Engineer: A proline sits in a loop at the edge of this site, beside a helical surface of leucines and charged residues. What protein is it in?

Analyst: Bacterial methylated-DNA--protein-cysteine methyltransferase, a DNA repair protein. All structures and binding outcomes here are predictions, not measurements.

Engineer: The target sequence is MQKFYNFHESPIGRLLLIGTHQALQHLYFPNNWTERDIEGCILSPATFNQVTEQLNEYFRQERQDFDLPIDPKGTTFQQQVWHQLTQIPYGATASYQDVATHIGKPKACRAVGMANRCNPIPIIIPCHRVIGKNGTLTGFGGGLDVKQLLLDLEKSNIPQHTSFVSHV

The starting binder, a 72-residue minibinder, is SRERREEIARLQARIAETIDMLRSLQKKLREARAAGGSGEIRRRIRRLRRVIRRVRAIIRRLRRELRAVRAQ

The two are predicted to dock like this:
């Protein structure tokens, strides 16, 4: 399949998008890609219009869930982990142990951490929602400042307990 | 040059998206302050202030970069 690429200017920097006409395969943070990653790819902004629109909506807190065809390439184990990451709700977090338990491999916590770091489509596959046991931030390709920003952005946009119901 | 004009346009687009993000966060902060009172609401306000601070810093950095590119 012919691969395409484009760049997207976002609040967290210039993102590199790689994929086919059928599905997104990679999202790279600034500083996480080289020219080798785009070798053989054709520049095609139109291929990624839905991706860039939904990313903009996400950062504007107008979108909590992505509705995009994705094709993250990896081992069966990696695919299990990445699928489980998509089950972590917007504004919530899970530990690496939680993910290991949910995929039926409770002894594979370190391997889950490695798979989480190898996530080819961060933000959209929400690897930033997996955190260390004591709430510590670890292992994130965009840097821990970006991981914290994404977590705070999401938590500021979820319903909170209130004593009142607004009437229109 | 074309390359410089393209860099200016990219920086301008990023600034615009970051300002939209800031405006959404500021709206959430105003709503949280209006809701008032609870410990959960106060934690939300602290979180919103933290992320707004970070987003404002991003905007300041981008504006410095834009000024530098325009001065070339």

How do they meet?

Analyst: The binder's first helix lays M21 against target P11, F59, L149 and L153, while its second runs past target D152 to Q160. Each candidate carries swaps in the binder and is compared with the reference, the best design so far.

Engineer: After L25M with E40K, does binding go down?

Analyst: Yes, predicted binding falls. Methionine packs on target Q61 and L153, which leucine only grazed, but lysine mostly loses the glutamate's contact with target Q160. Binder S24 also loses its hydrogen bond to Q61.

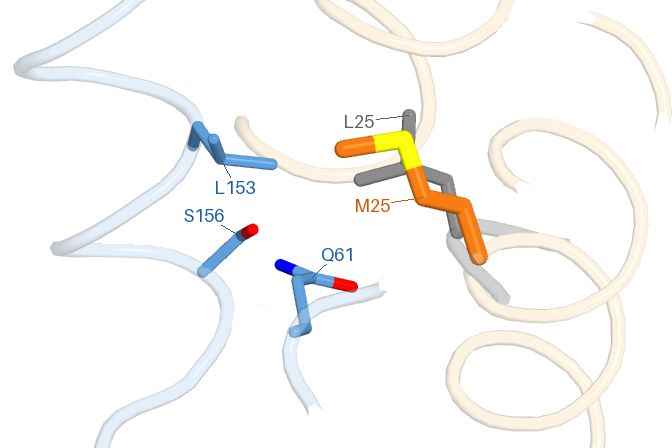
L25M near target Q61, L153 and S156, with the old side chain gray, the new one orange and target residues blue. Each close-up shows one of several predicted models, with close polar atoms joined by dashes; the description keeps to bonds found in a majority of the models.

Engineer: Up, down or flat for L25Y with E40S?

Analyst: Down, in the prediction. Tyrosine packs on target Q61 and L153 and hydrogen-bonds to the F59 backbone, and serine keeps the Q160 contact. But binder R10, R14 and E17 lose packing, so the larger ring may shift the first helix.

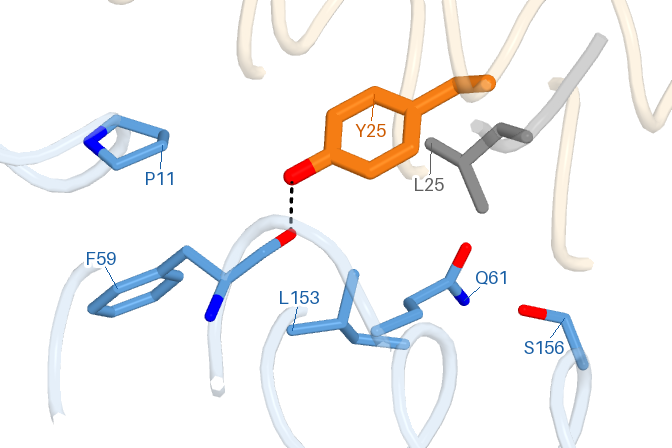
L25Y near target F59, Q61 and L153.

Engineer: Would K28Y outcompete the reference?

Analyst: No, it is expected to lose badly. Tyrosine keeps lysine's contacts with target Q61 and N157 and adds a hydrogen bond to the Q61 backbone. Those contacts don't explain the loss, though the positive charge may matter.

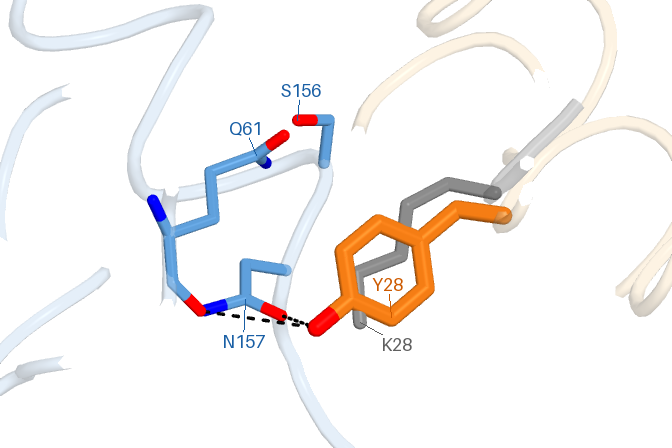
K28Y near target Q61 and N157.

Engineer: Does R14T with L25T lower binding?

Analyst: Yes, modelled binding drops. At 14, a hydrogen bond to target E9 replaces arginine's contacts with S10 and G13. At 25, threonine no longer reaches target L153 or S156. Either shortening could be responsible.

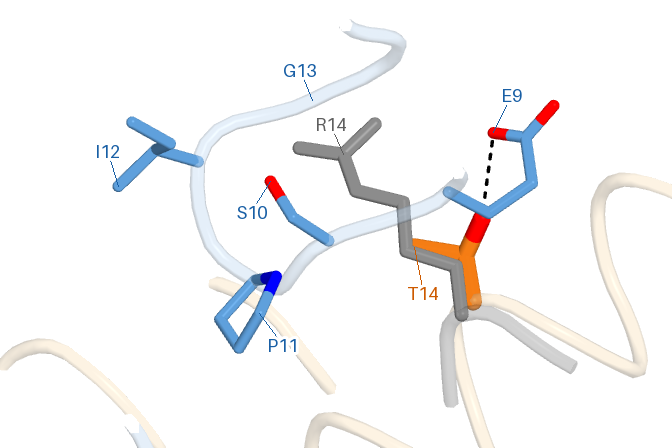
R14T near target E9, S10 and G13.

Engineer: Which way does E17A with D20E move binding?

Analyst: Up, as predicted, making this the reference. Position 17 gives up a hydrogen bond to target N56 and a salt bridge with R60, and its alanine packs on P11. The longer acid at 20 takes over the R60 bridge. The swaps look complementary, though neither is tested alone.

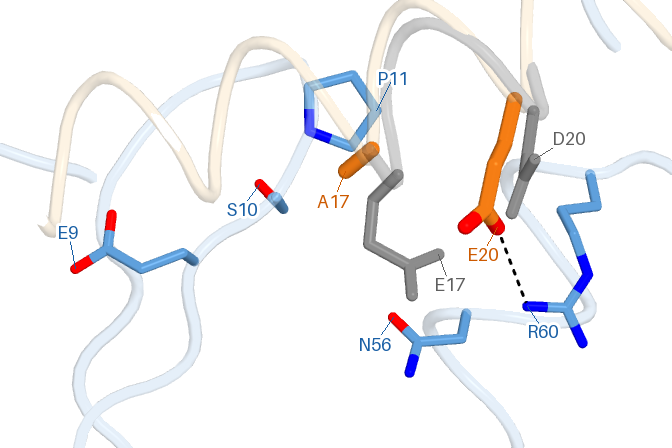
E17A and D20E near target P11, N56 and R60.

Engineer: Would L25Q with V51Y beat the new reference?

Analyst: No, it is predicted to fare far worse. Leucine lay against target Q61 and L153, and valine against D152. Polarity at 25 or bulk at 51 could disturb that fit, but the binder has no reliable placement to inspect.

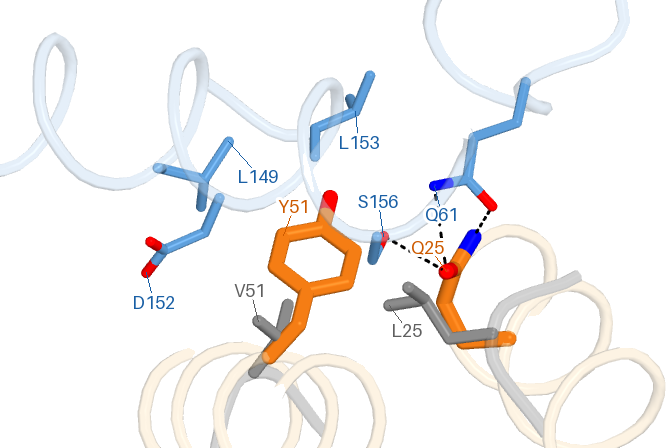
V51Y and L25Q near target Q61, D152 and L153.

Engineer: Is binding weaker after R14Q with R54Y?

Analyst: Yes, much weaker in the model. Glutamine keeps contact with target G13 but loses arginine's packing and backbone hydrogen bond at P11. Tyrosine at 54, like the arginine before it, only skims the target helix around Q148.

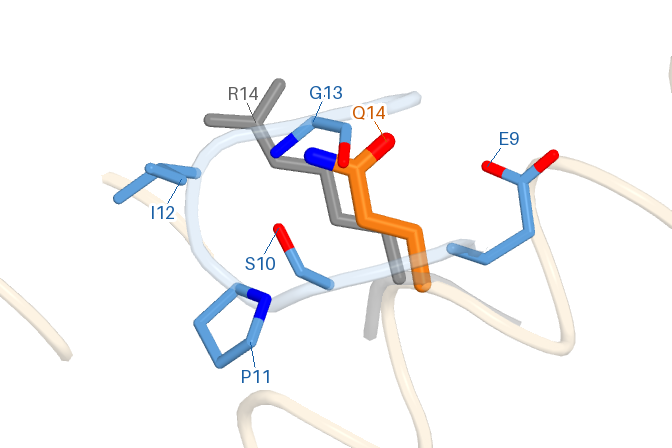
R14Q near target P11 and G13.

Engineer: Up, down or flat for R47H?

Analyst: Predicted down. Histidine still packs on target K155 and adds S156, but the salt bridge with D152 disappears. Shorter and mostly neutral, it is probably a poor partner for that aspartate.

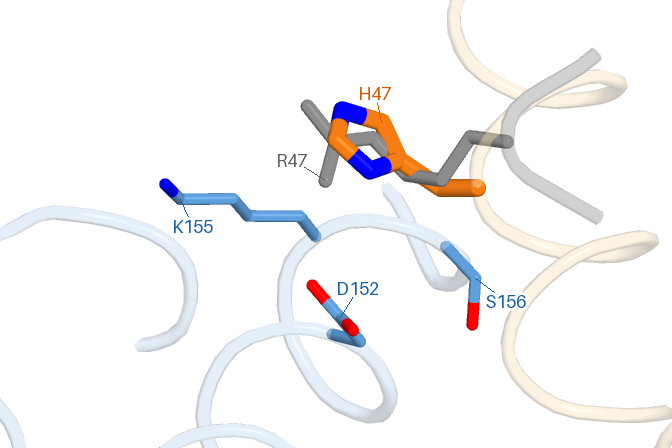
R47H near target D152, K155 and S156.

Engineer: Could R14Y with R44E displace the reference?

Analyst: No, it is expected to trail far behind. Tyrosine covers target P11, I12 and G13, moving the backbone hydrogen bond from P11 to G13. Glutamate bonds to target Q160 but cannot donate arginine's hydrogen bonds to the S156 and I158 backbone.

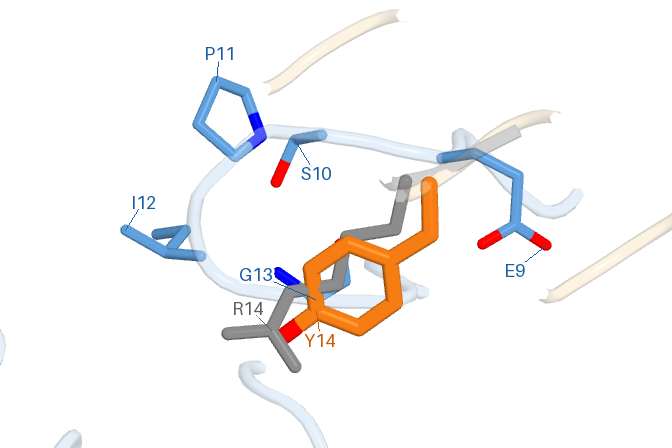
R14Y near target P11, I12 and G13.

Engineer: Does binding fall with T18F and I41T?

Analyst: Yes, predicted binding falls steeply. Threonine 18 rested on target P11, while isoleucine 41 only brushed Q160. Phenylalanine may crowd the loop, but the model cannot place this binder with confidence, so the cause stays open.

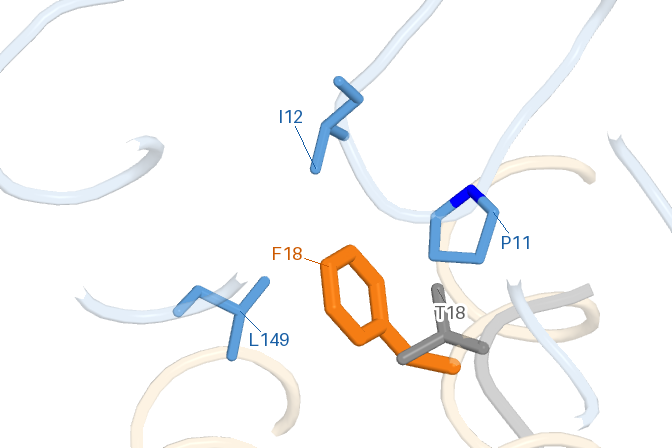
T18F near target P11, I12 and L149.

Engineer: Which direction for K28E?

Analyst: Sharply down, by prediction. Lysine packed on and hydrogen-bonded to target N157, whereas glutamate hardly reaches it. With the tyrosine result, this suggests a preference for a long, positive side chain.

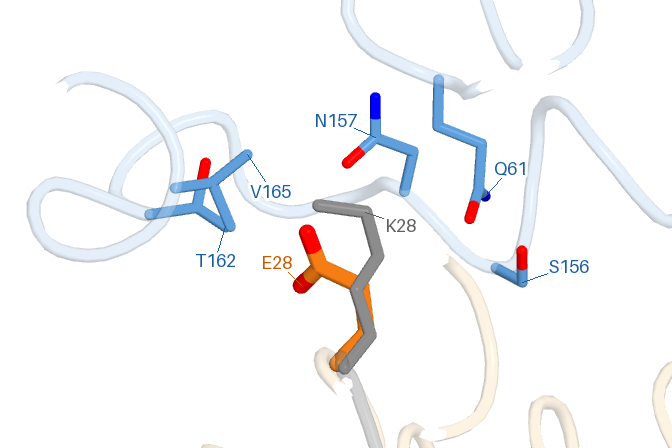
K28E near target Q61 and N157.

Engineer: Would A17G win against the reference?

Analyst: No, the prediction has it losing heavily. Without the methyl group, packing on target P11 nearly vanishes, and binder A13 leaves target E9. Glycine may also loosen the helix.

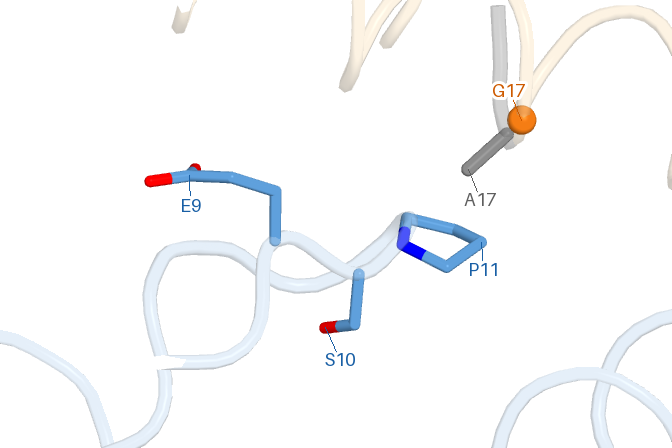
A17G near target E9 and P11.

Engineer: Do R14Y and I41L together reduce binding?

Analyst: Yes, the computed drop is large. Tyrosine again spreads over target P11, I12 and G13, and leucine loses isoleucine's faint touch on Q160. Every replacement of binder R14 so far accompanies a loss, which hints that arginine matters, but each comes with another swap.

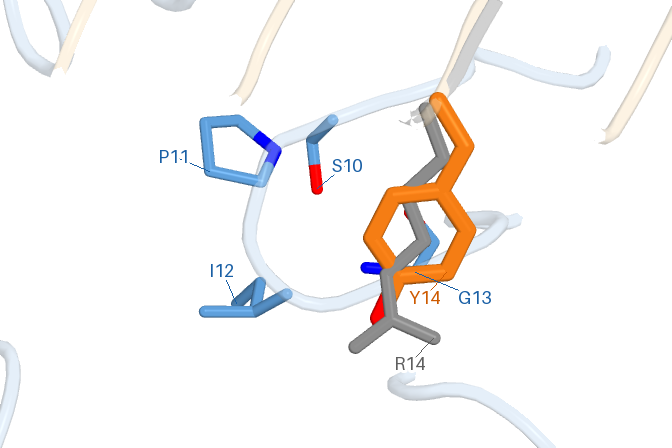
R14Y near target P11, I12 and G13.

Engineer: Up, down or flat for V51A?

Analyst: Predicted up, and it becomes the reference. Valine packed on target D152, while alanine only grazes D152 and L149. Binder R44 gains packing on target S156, and binder R50 on Q148. A smaller side chain plausibly lets the second helix settle closer.

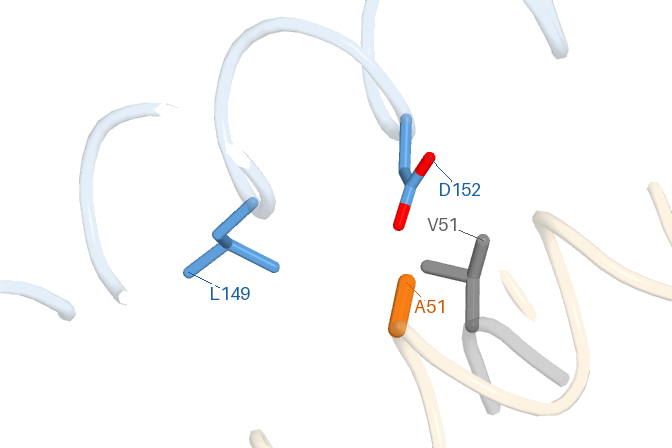
V51A near target L149 and D152.

Engineer: Would E31V outcompete that design?

Analyst: No, it is expected to lose by a wide margin. Neither residue holds a lasting contact with the target, so the interface explains little. Valine's poor helix propensity is one possible cause.

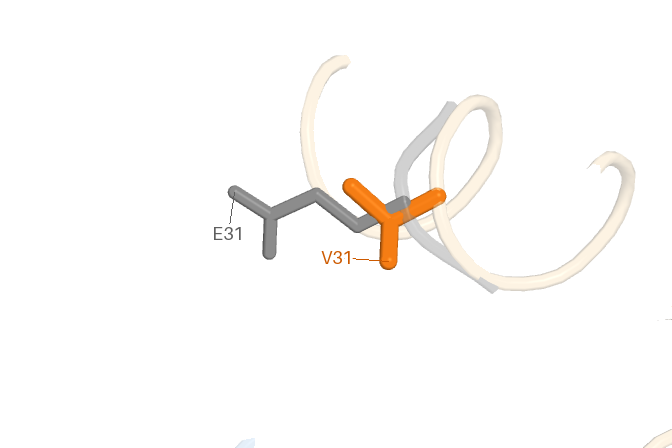
E31V, with no target residue close enough to draw.

Engineer: Does binding decline after L25K with K28A?

Analyst: Yes, severely in the prediction. The swaps remove the leucine that packed on target L153 and the lysine that hydrogen-bonded to N157. No dependable bound arrangement emerges, and their effects cannot be separated.

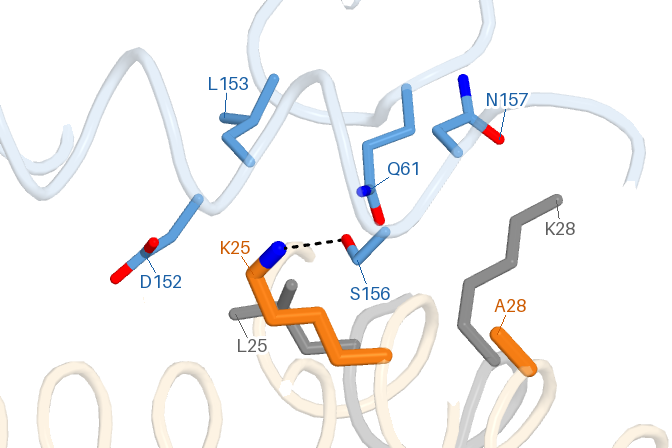
L25K and K28A near target Q61, L153 and N157.

Engineer: Which way for A17N with L25G?

Analyst: Far down, as modelled. Asparagine trades packing on target P11 for a hydrogen bond to the E9 backbone, and glycine loses contact with target L153. Both give up nonpolar packing, and both form helices less readily.

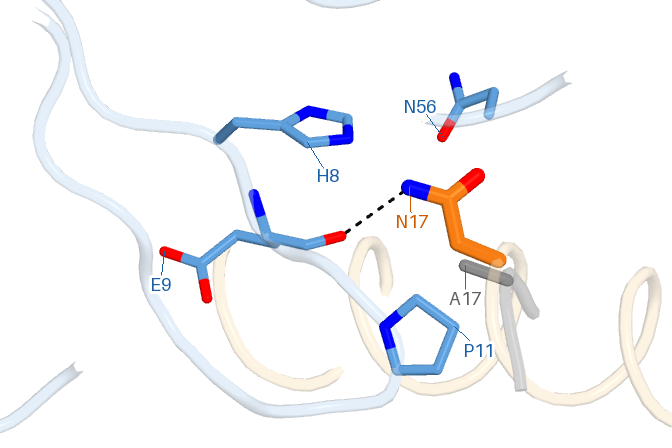
A17N near target E9 and P11.

Engineer: Would R54M with I58R outcompete the reference?

Analyst: Yes, it is predicted to, and both swaps are kept. Methionine retains packing on target D145 and L149 but surrenders the D145 salt bridge. Arginine 58 takes up that bridge, where isoleucine only skimmed target P11. Binder V55 gains contact with L149, and binder R14 bridges to target E9. Methionine probably suits the neighboring leucine, though the credit belongs to the pair.

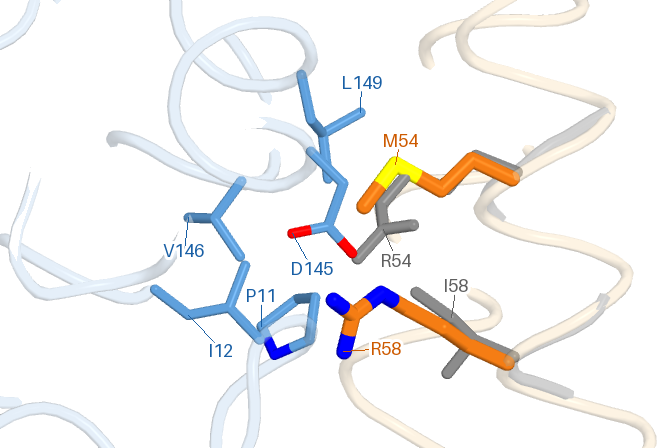
R54M and I58R near target D145 and L149.

Engineer: Which design is best overall?

Analyst: That one, carrying E17A, D20E, V51A, R54M and I58R. It is predicted to bind far better than the start, with a confidently modelled interface. Its sequence is SRERREEIARLQARIAATIEMLRSLQKKLREARAAGGSGEIRRRIRRLRRAIRMVRARIRRLRRELRAVRAQ

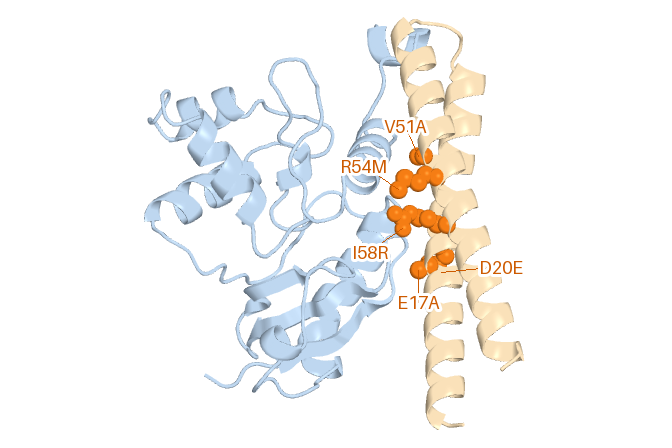
The final complex, with the target pale blue, the binder pale orange and side chains that differ from the start as orange spheres.

Engineer: What does this target want from a binder?

Analyst: The predictions favor a snug, largely nonpolar center. Binder A17, T18 and M21 meet target P11, while binder M21, L25, M54 and V55 cover L149 and L153. Position 51 does best with little bulk.

Around that center, they favor long charged side chains. Binder R14 pairs with target E9, E20 with R60, R47 and R50 with D152, and R58 with D145. Binder S24 hydrogen-bonds to target Q61, K28 to N157, and R44 to the S156 and I158 backbone.

Single swaps argue against glycine at 17, tyrosine or glutamate at 28, valine at 31 and histidine at 47. Paired swaps suggest, less firmly, keeping R14, L25 and R44 and avoiding aromatic rings at 18 and 51. Above all, the predictions favor side chains that fit, since added contacts often accompany weaker modelled binding.